# Side-chain replacements in a minibinder against a putative Bacteroidota transcriptional regulator

The target is a putative transcriptional regulator from Bacteroidota: MDIKRVERISKALSDPSRIKILQSVSKKKTCLYCTEIGDIIDLAQPSISHHLKQLVDADLIISEKEGRSVKYRLNNEVIDDYTKFLTDLKV

The starting minibinder has 65 residues: PEEILKEYAPIYAERAIAIESKLKNGEELNDSRAFDKAFGSAYYLVRWRGGKISAEEAVRRINNI

Computed backbone of the complex, before any changes:
């Protein structure tokens, strides 16, 4: 995992709302629709959609269209790679 | 300031790893400020290692989280 990708992931994770969104997606194991996230997180839907886009852009979650809805799941491969990078960051 | 980052980098990395483990296991995450400090610190450490900011700047940013 290159340094620029790690930087994007770290920035995406440094927001309490995005962490709560990731937690919600993790608890469902897979599919969590934007409306379900809104029930868990006390934010307006456009703000939640913006945070989801930032998480997708960092490759932390995977979006999949299902009809008119979008569902999300954790990208465990990226999370594992990021964790390995943090472990290797020790000097 | 470089010695400070070398001392703190493993600590913040371990904290971030522990939080990621809780995420993957679906465990409750009750302290969003601890998250912000852990990943915010990781962000500035990565910027320092990438040559984007000096060690002095990284320490200042981390202390102001």
């Amino acid at each position: 995992m290159d340094i620029k990708r790690v930087e994007r992931i770290s920035k995406a994770l440094s927001d309490p709302s995005r962490i709560k969104i990731l937690q919600s997606v993790s608890k469902k194991k897979t599919c969590l629709y934007c409306t379900e996230i809104g029930d868990i997180i006390d934010l307006a839907q456009p703000s939640i959609s913006h945070h989801l886009k930032q998480l997708v852009d960092a490759d932390l979650i995977i979006s999949e269209k299902e009809g008119r809805s979008v569902k999300y799941r954790l990208n465990n491969e990226v999370i594992d790679d990021y964790t390995k990078f943090l472990t290797d960051l020790k000097v | 300031p470089e010695e400070i980052l070398k001392e703190y980098a493993p600590i913040y990395a371990e904290r971030a790893i522990a939080i990621e483990s809780k995420l993957k296991n679906g465990e409750e995450l009750n302290d969003s400020r601890a998250f912000d400090k852990a990943f915010g610190s990781a962000y500035y450490l990565v910027r320092w290692r990438g040559g984007k900011i000096s060690a002095e700047e990284a320490v200042r940013r981390i202390n102001n989280i």

However plausible they seem, all structures and binding effects here are computed, not measured.

## Trial 1: I17Y

Problem: Does a larger, aromatic side chain in the binder's first helix, I17Y, help?

Solution: The calculation disfavors it, so the start remains the baseline. I17 rests against target T83, L86 and T87, whereas the variant cannot be placed reliably. Tyrosine may be too bulky here.

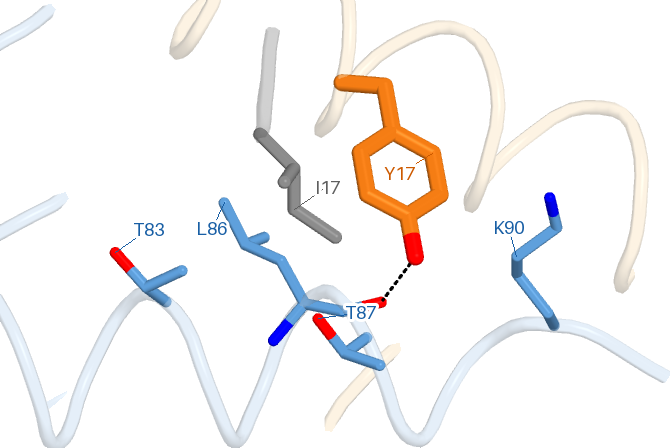
I17Y near target T83, L86 and T87, with the old side chain gray, the new one orange and target residues blue. Throughout, dashed lines are the polar contacts of just the one model drawn; the text counts only contacts that most of the models share.

## Trial 2: L23M/E28Y

Problem: What does L23M/E28Y do in helix 1 and the following loop?

Solution: The pair is disfavored and dropped. L23 touches target L22 and Q23, while E28 forms a salt bridge with target K27. The variant's placement is uncertain, and neither replacement can be singled out.

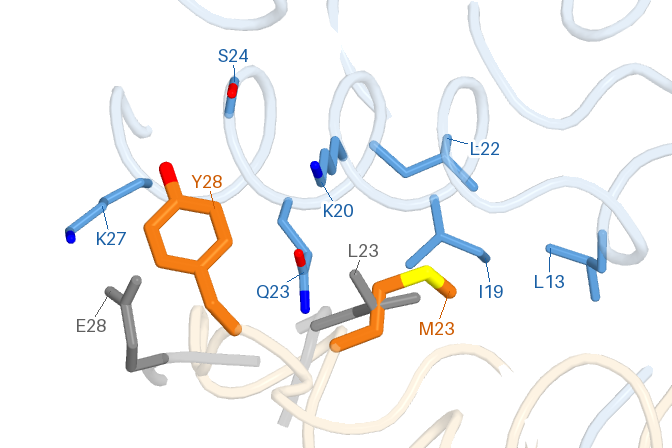
L23M/E28Y beside target L22, Q23 and K27.

## Trial 3: S32Y/R49M

Problem: How does S32Y/R49M, at opposite ends of helix 2, fare?

Solution: Favored by the calculation, it becomes the baseline. S32 meets only target P16, but Y32 also reaches I19 and K20 and hydrogen-bonds to Q23. M49 gives up arginine's hydrogen bond to the target's L89 backbone, yet still touches L89 and adds I3. Binder K52 gains a salt bridge with target E7. Broader nonpolar contact at either end may explain the gain.

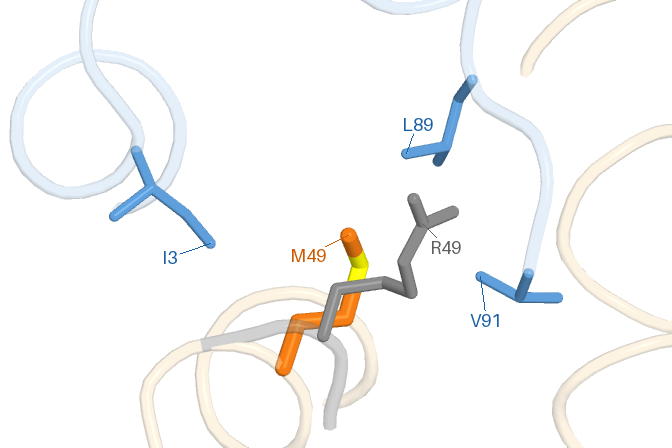
R49M with target I3, L89 and V91.

## Trial 4: L23I

Problem: Does moving a side-chain branch in helix 1, L23I, matter?

Solution: The calculation is essentially indifferent, and L23 stays. Isoleucine trades target Q23 for I19, keeping the L22 contact and the backbone hydrogen bond to S26. Either hydrophobic shape seems to fit.

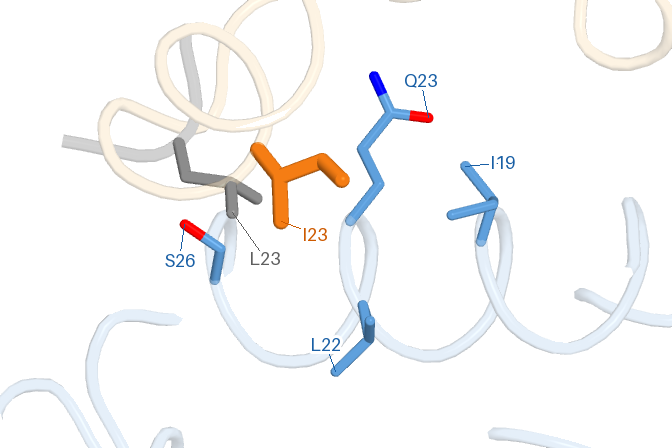
L23I among target I19, L22, Q23 and S26.

## Trial 5: E20K/G50Y

Problem: What follows from E20K/G50Y, a charge reversal in helix 1 plus a ring in helix 2?

Solution: This variant is disfavored and set aside. K20 exchanges a hydrogen bond to target T83 for a salt bridge with D80, and Y50 leans on target I3, which glycine only grazes. However, binder K52 loses its bridge to target E7. That loss, or the cost of replacing a glycine near a helix end, may outweigh the additions.

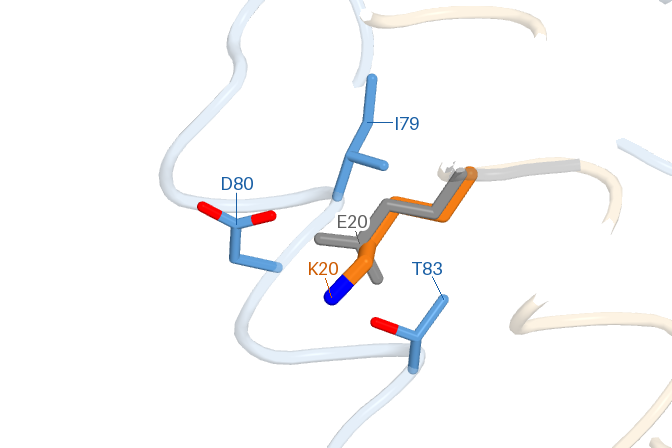
E20K next to target I79, D80 and T83.

## Trial 6: Y32F

Problem: What happens when Y32F removes a hydroxyl from helix 2?

Solution: Little changes, so the baseline keeps Y32. Phenylalanine still covers target P16, I19 and K20 but cannot hydrogen-bond to Q23, suggesting that this bond contributes little.

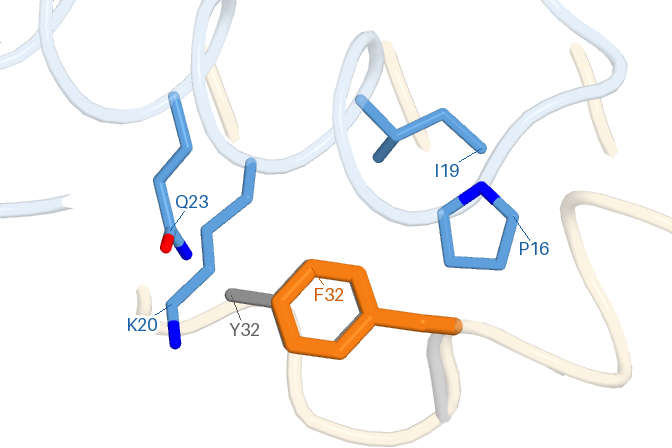
Y32F with target P16, I19, K20 and Q23.

## Trial 7: Y12K/L29V

Problem: How does the design respond to Y12K/L29V, in helix 1 and the loop?

Solution: The calculation strongly disfavors it, and the baseline holds. Y12 has no consistent target contact, L29 lies against target Q23, and the variant has no dependable binding arrangement. The contacts alone do not explain so large a drop; perhaps these residues support the binder's own fold.

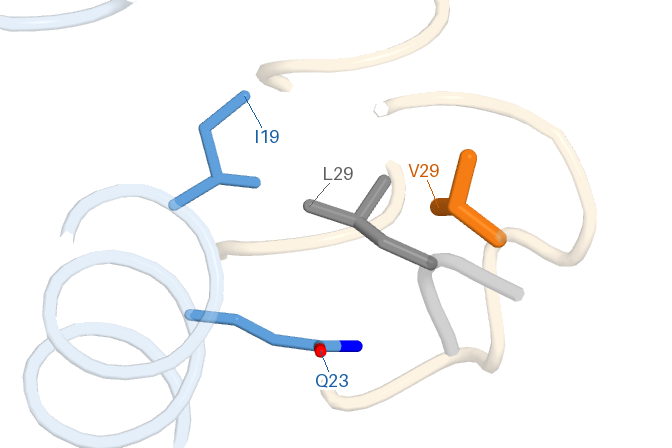
L29V, overlaid on the earlier design's pose, near target I19 and Q23.

## Trial 8: D36R

Problem: Is D36R, an acid-to-base replacement in helix 2, useful?

Solution: It is favored and carried forward. D36 touches target P16 and hydrogen-bonds to the D15 backbone, while R36 merely brushes target S14. Hydrogen bonds to target Q23 also shift, from binder E27 and Y32 to L29. These contacts offer no clear reason for the improvement.

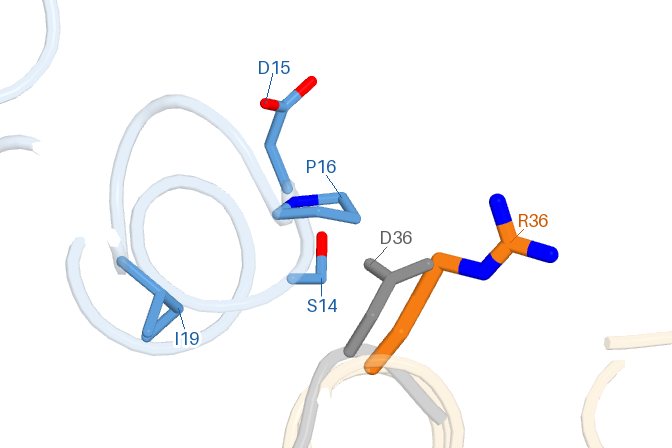
D36R alongside target S14, D15 and P16.

## Trial 9: A42M/V46A

Problem: What comes of A42M/V46A, which enlarges one helix 2 side chain and shrinks another?

Solution: The calculation favors the pair, and both enter the baseline. A42 hardly reaches target S10 and Y82, whereas M42 settles against target L86 and L89. A46 retains valine's contacts with target I3, V6 and E7. Flexible, nonpolar methionine plausibly suits the leucines, though its effect is not isolated.

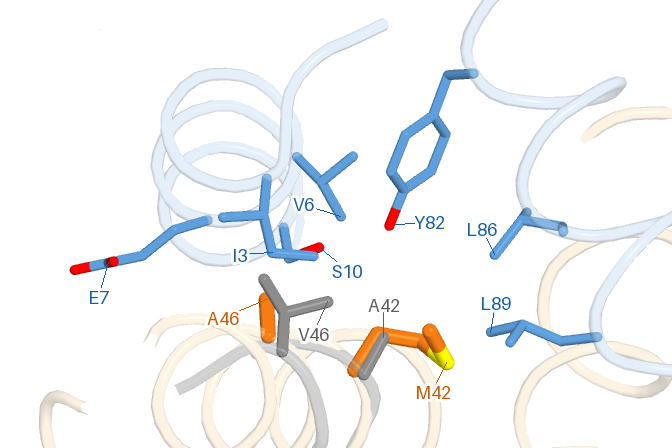
A42M/V46A facing target I3, V6, E7, L86 and L89.

## Trial 10: K24F/F39H

Problem: Where does K24F/F39H, with a replacement in each helix, lead?

Solution: It is disfavored, leaving the baseline unchanged. F24 touches target L74 and I79 but forfeits lysine's salt bridge with D80. F39 spans target L13, S14, I19 and Y82; histidine keeps L13 and hydrogen-bonds to Y82, but lets go of S14 and I19. Losing either the charge pair or the nonpolar coverage could be responsible.

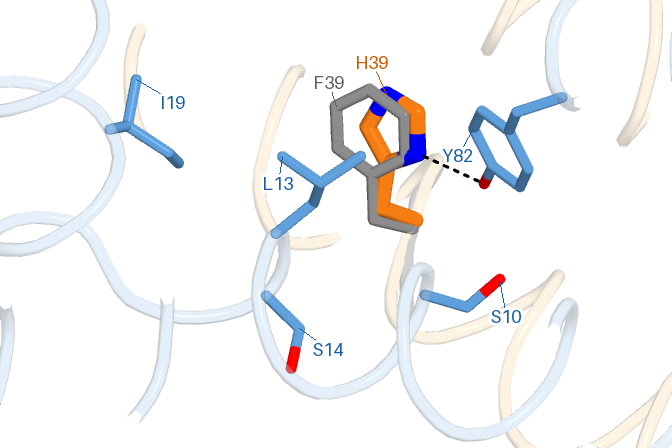
F39H amid target L13, S14, I19 and Y82.

## Trial 11: E20L/Y32E

Problem: What if E20L/Y32E removes an acid from helix 1 and adds one to helix 2?

Solution: The result is favored and becomes the baseline. E20 touches target I79 and hydrogen-bonds to T83, while L20 lies against target Y82 instead. E32 keeps target P16, loses I19 and forms a salt bridge with K20. Leucine beside a ring and glutamate beside a lysine both make chemical sense, so either may contribute.

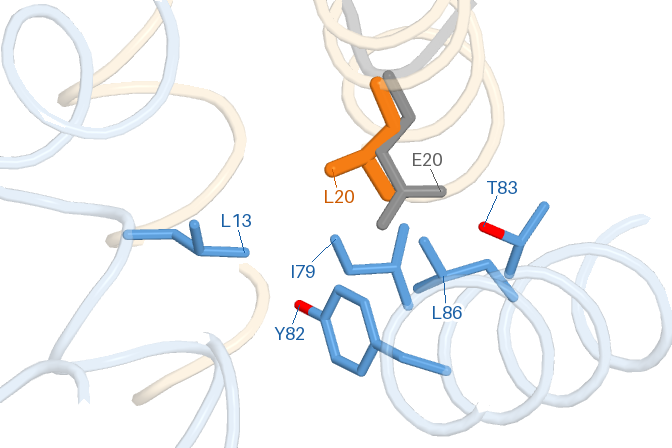
E20L near target I79, Y82 and T83.

## Trial 12: L20M/R36I

Problem: Does L20M/R36I, placing a new nonpolar residue in each helix, make a difference?

Solution: The calculation rates it about level, and it is not adopted. M20 extends beyond target Y82 to L13 and I79, while I36 touches target P16, as R36 now does. Binder F39 loses target I19, which may offset methionine's wider reach.

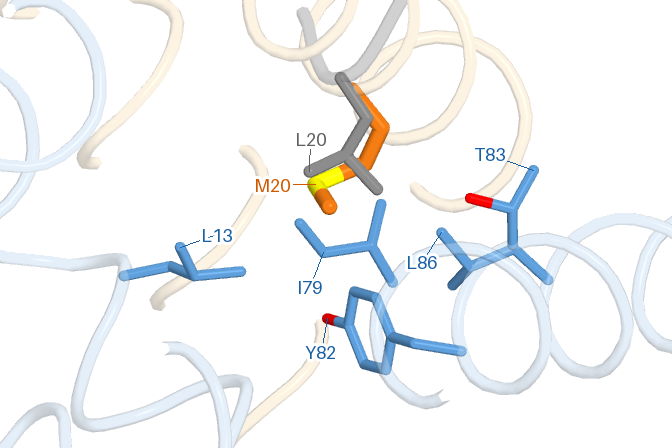
L20M with target L13, I79 and Y82.

## Trial 13: F39A/G50N

Problem: How does helix 2 take F39A/G50N?

Solution: Disfavored by the calculation, the pair is discarded. A39 still meets target L13 and S14 but falls short of I19 and Y82. Unlike glycine, N50 hydrogen-bonds to target E7 and the I3 backbone. The missing ring is a plausible cause, although losing glycine could also cost something.

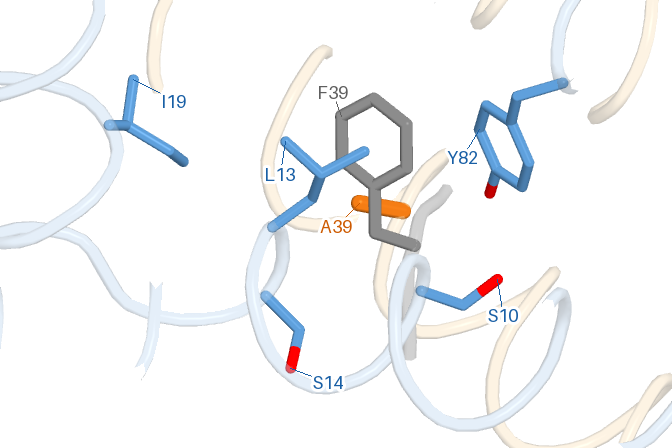
F39A opposite target L13, S14, I19 and Y82.

## Trial 14: A13Y/R47H

Problem: What is the effect of A13Y/R47H, which adds a ring to each helix?

Solution: The calculation disfavors it, so neither is kept. Y13 preserves alanine's contacts with target L86 and L89 and adds a hydrogen bond to the L89 backbone, but binder M42 loses that leucine. H47 touches target E7 without arginine's salt bridge. Crowding by tyrosine or the lost charge pair could explain the drop.

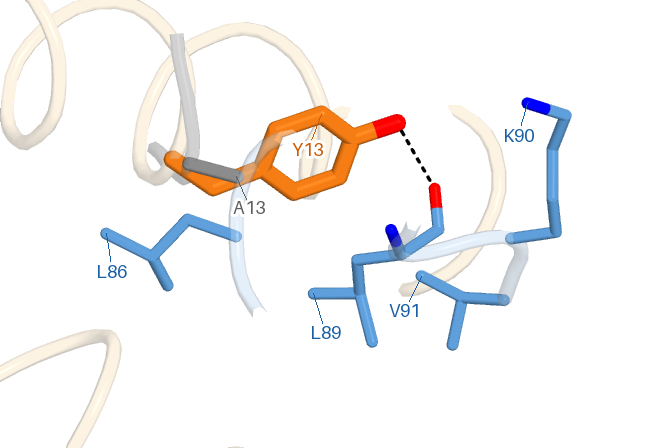
A13Y beside target L86, L89 and K90.

## Trial 15: E32A/M42R

Problem: Does making helix 2 more positive with E32A/M42R alter the prediction?

Solution: It comes out roughly even, and the baseline stands. A32 keeps target P16 without the K20 salt bridge, and R42 keeps target L86 without L89. The contacts do not explain why these losses are tolerated.

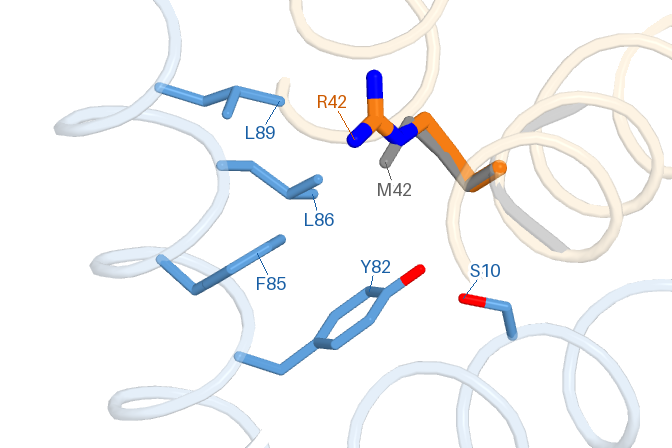
M42R among target F85, L86 and L89.

## Trial 16: M42I

Problem: How does a branched side chain in helix 2, M42I, compare?

Solution: It is neither favored nor disfavored, and M42 remains. Isoleucine holds on to target L86 and swaps L89 for S10, so this site appears to accept several shapes.

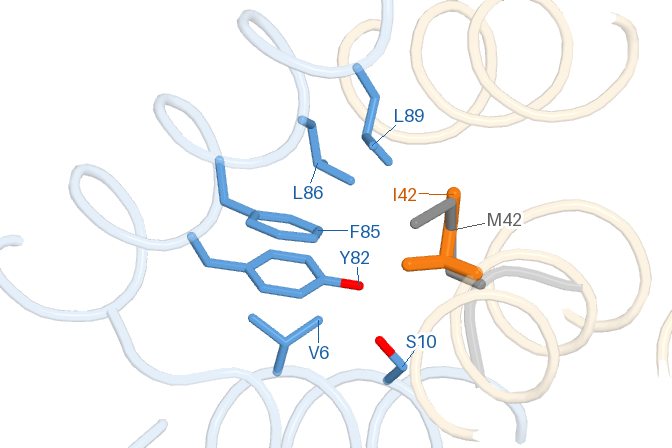
M42I with target S10, L86 and L89.

## Trial 17: R36E

Problem: What does reversing a charge in helix 2 with R36E do?

Solution: The calculation shows no real preference, so R36 is retained. Both side chains touch target P16. Since glutamate does about as well as arginine, the earlier D36R gain may reflect removing aspartate, a poor helix former, more than adding positive charge.

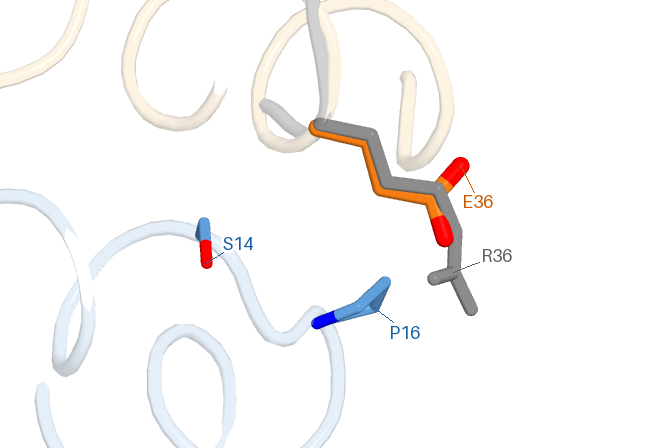
R36E near target S14 and P16.

## The design with E20L/S32E/D36R/A42M/V46A/R49M

The best design overall comes from trial 11. It is strongly favored over the start, and its interface is predicted with confidence.

Its sequence is: PEEILKEYAPIYAERAIAILSKLKNGEELNDERAFRKAFGSMYYLARWMGGKISAEEAVRRINNI

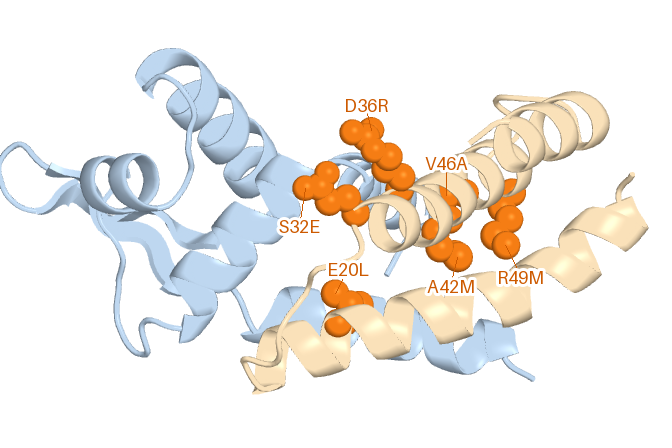
The whole final complex, with the target pale blue, the binder pale orange and side chains that differ from the start as orange spheres.

## What this target wants from a binder

The predictions favor a largely nonpolar face across both helices. Binder I17 sits against target T83, L86 and T87; leucine or methionine at binder position 20 meets target Y82; and binder F39 spans target L13, I19 and Y82. Binder position 23 accepts leucine or isoleucine. Further along, binder M42, a small A46 and M49 together cover target I3, V6, L86 and L89.

Around this face, the favored design pairs binder K24 with target D80, and binder R47 and K52 with target E7. Binder positions 32, 36 and 42 accept varied chemistry, and the salt bridge from E32 appears dispensable.

On the binder, the predictions argue against tyrosine at 17 and aspartate at 36. Paired replacements also suggest caution about shrinking F39, enlarging A13 or G50, removing the charges at 24, 28 or 47, and especially combining Y12K with L29V, although their individual effects remain unresolved.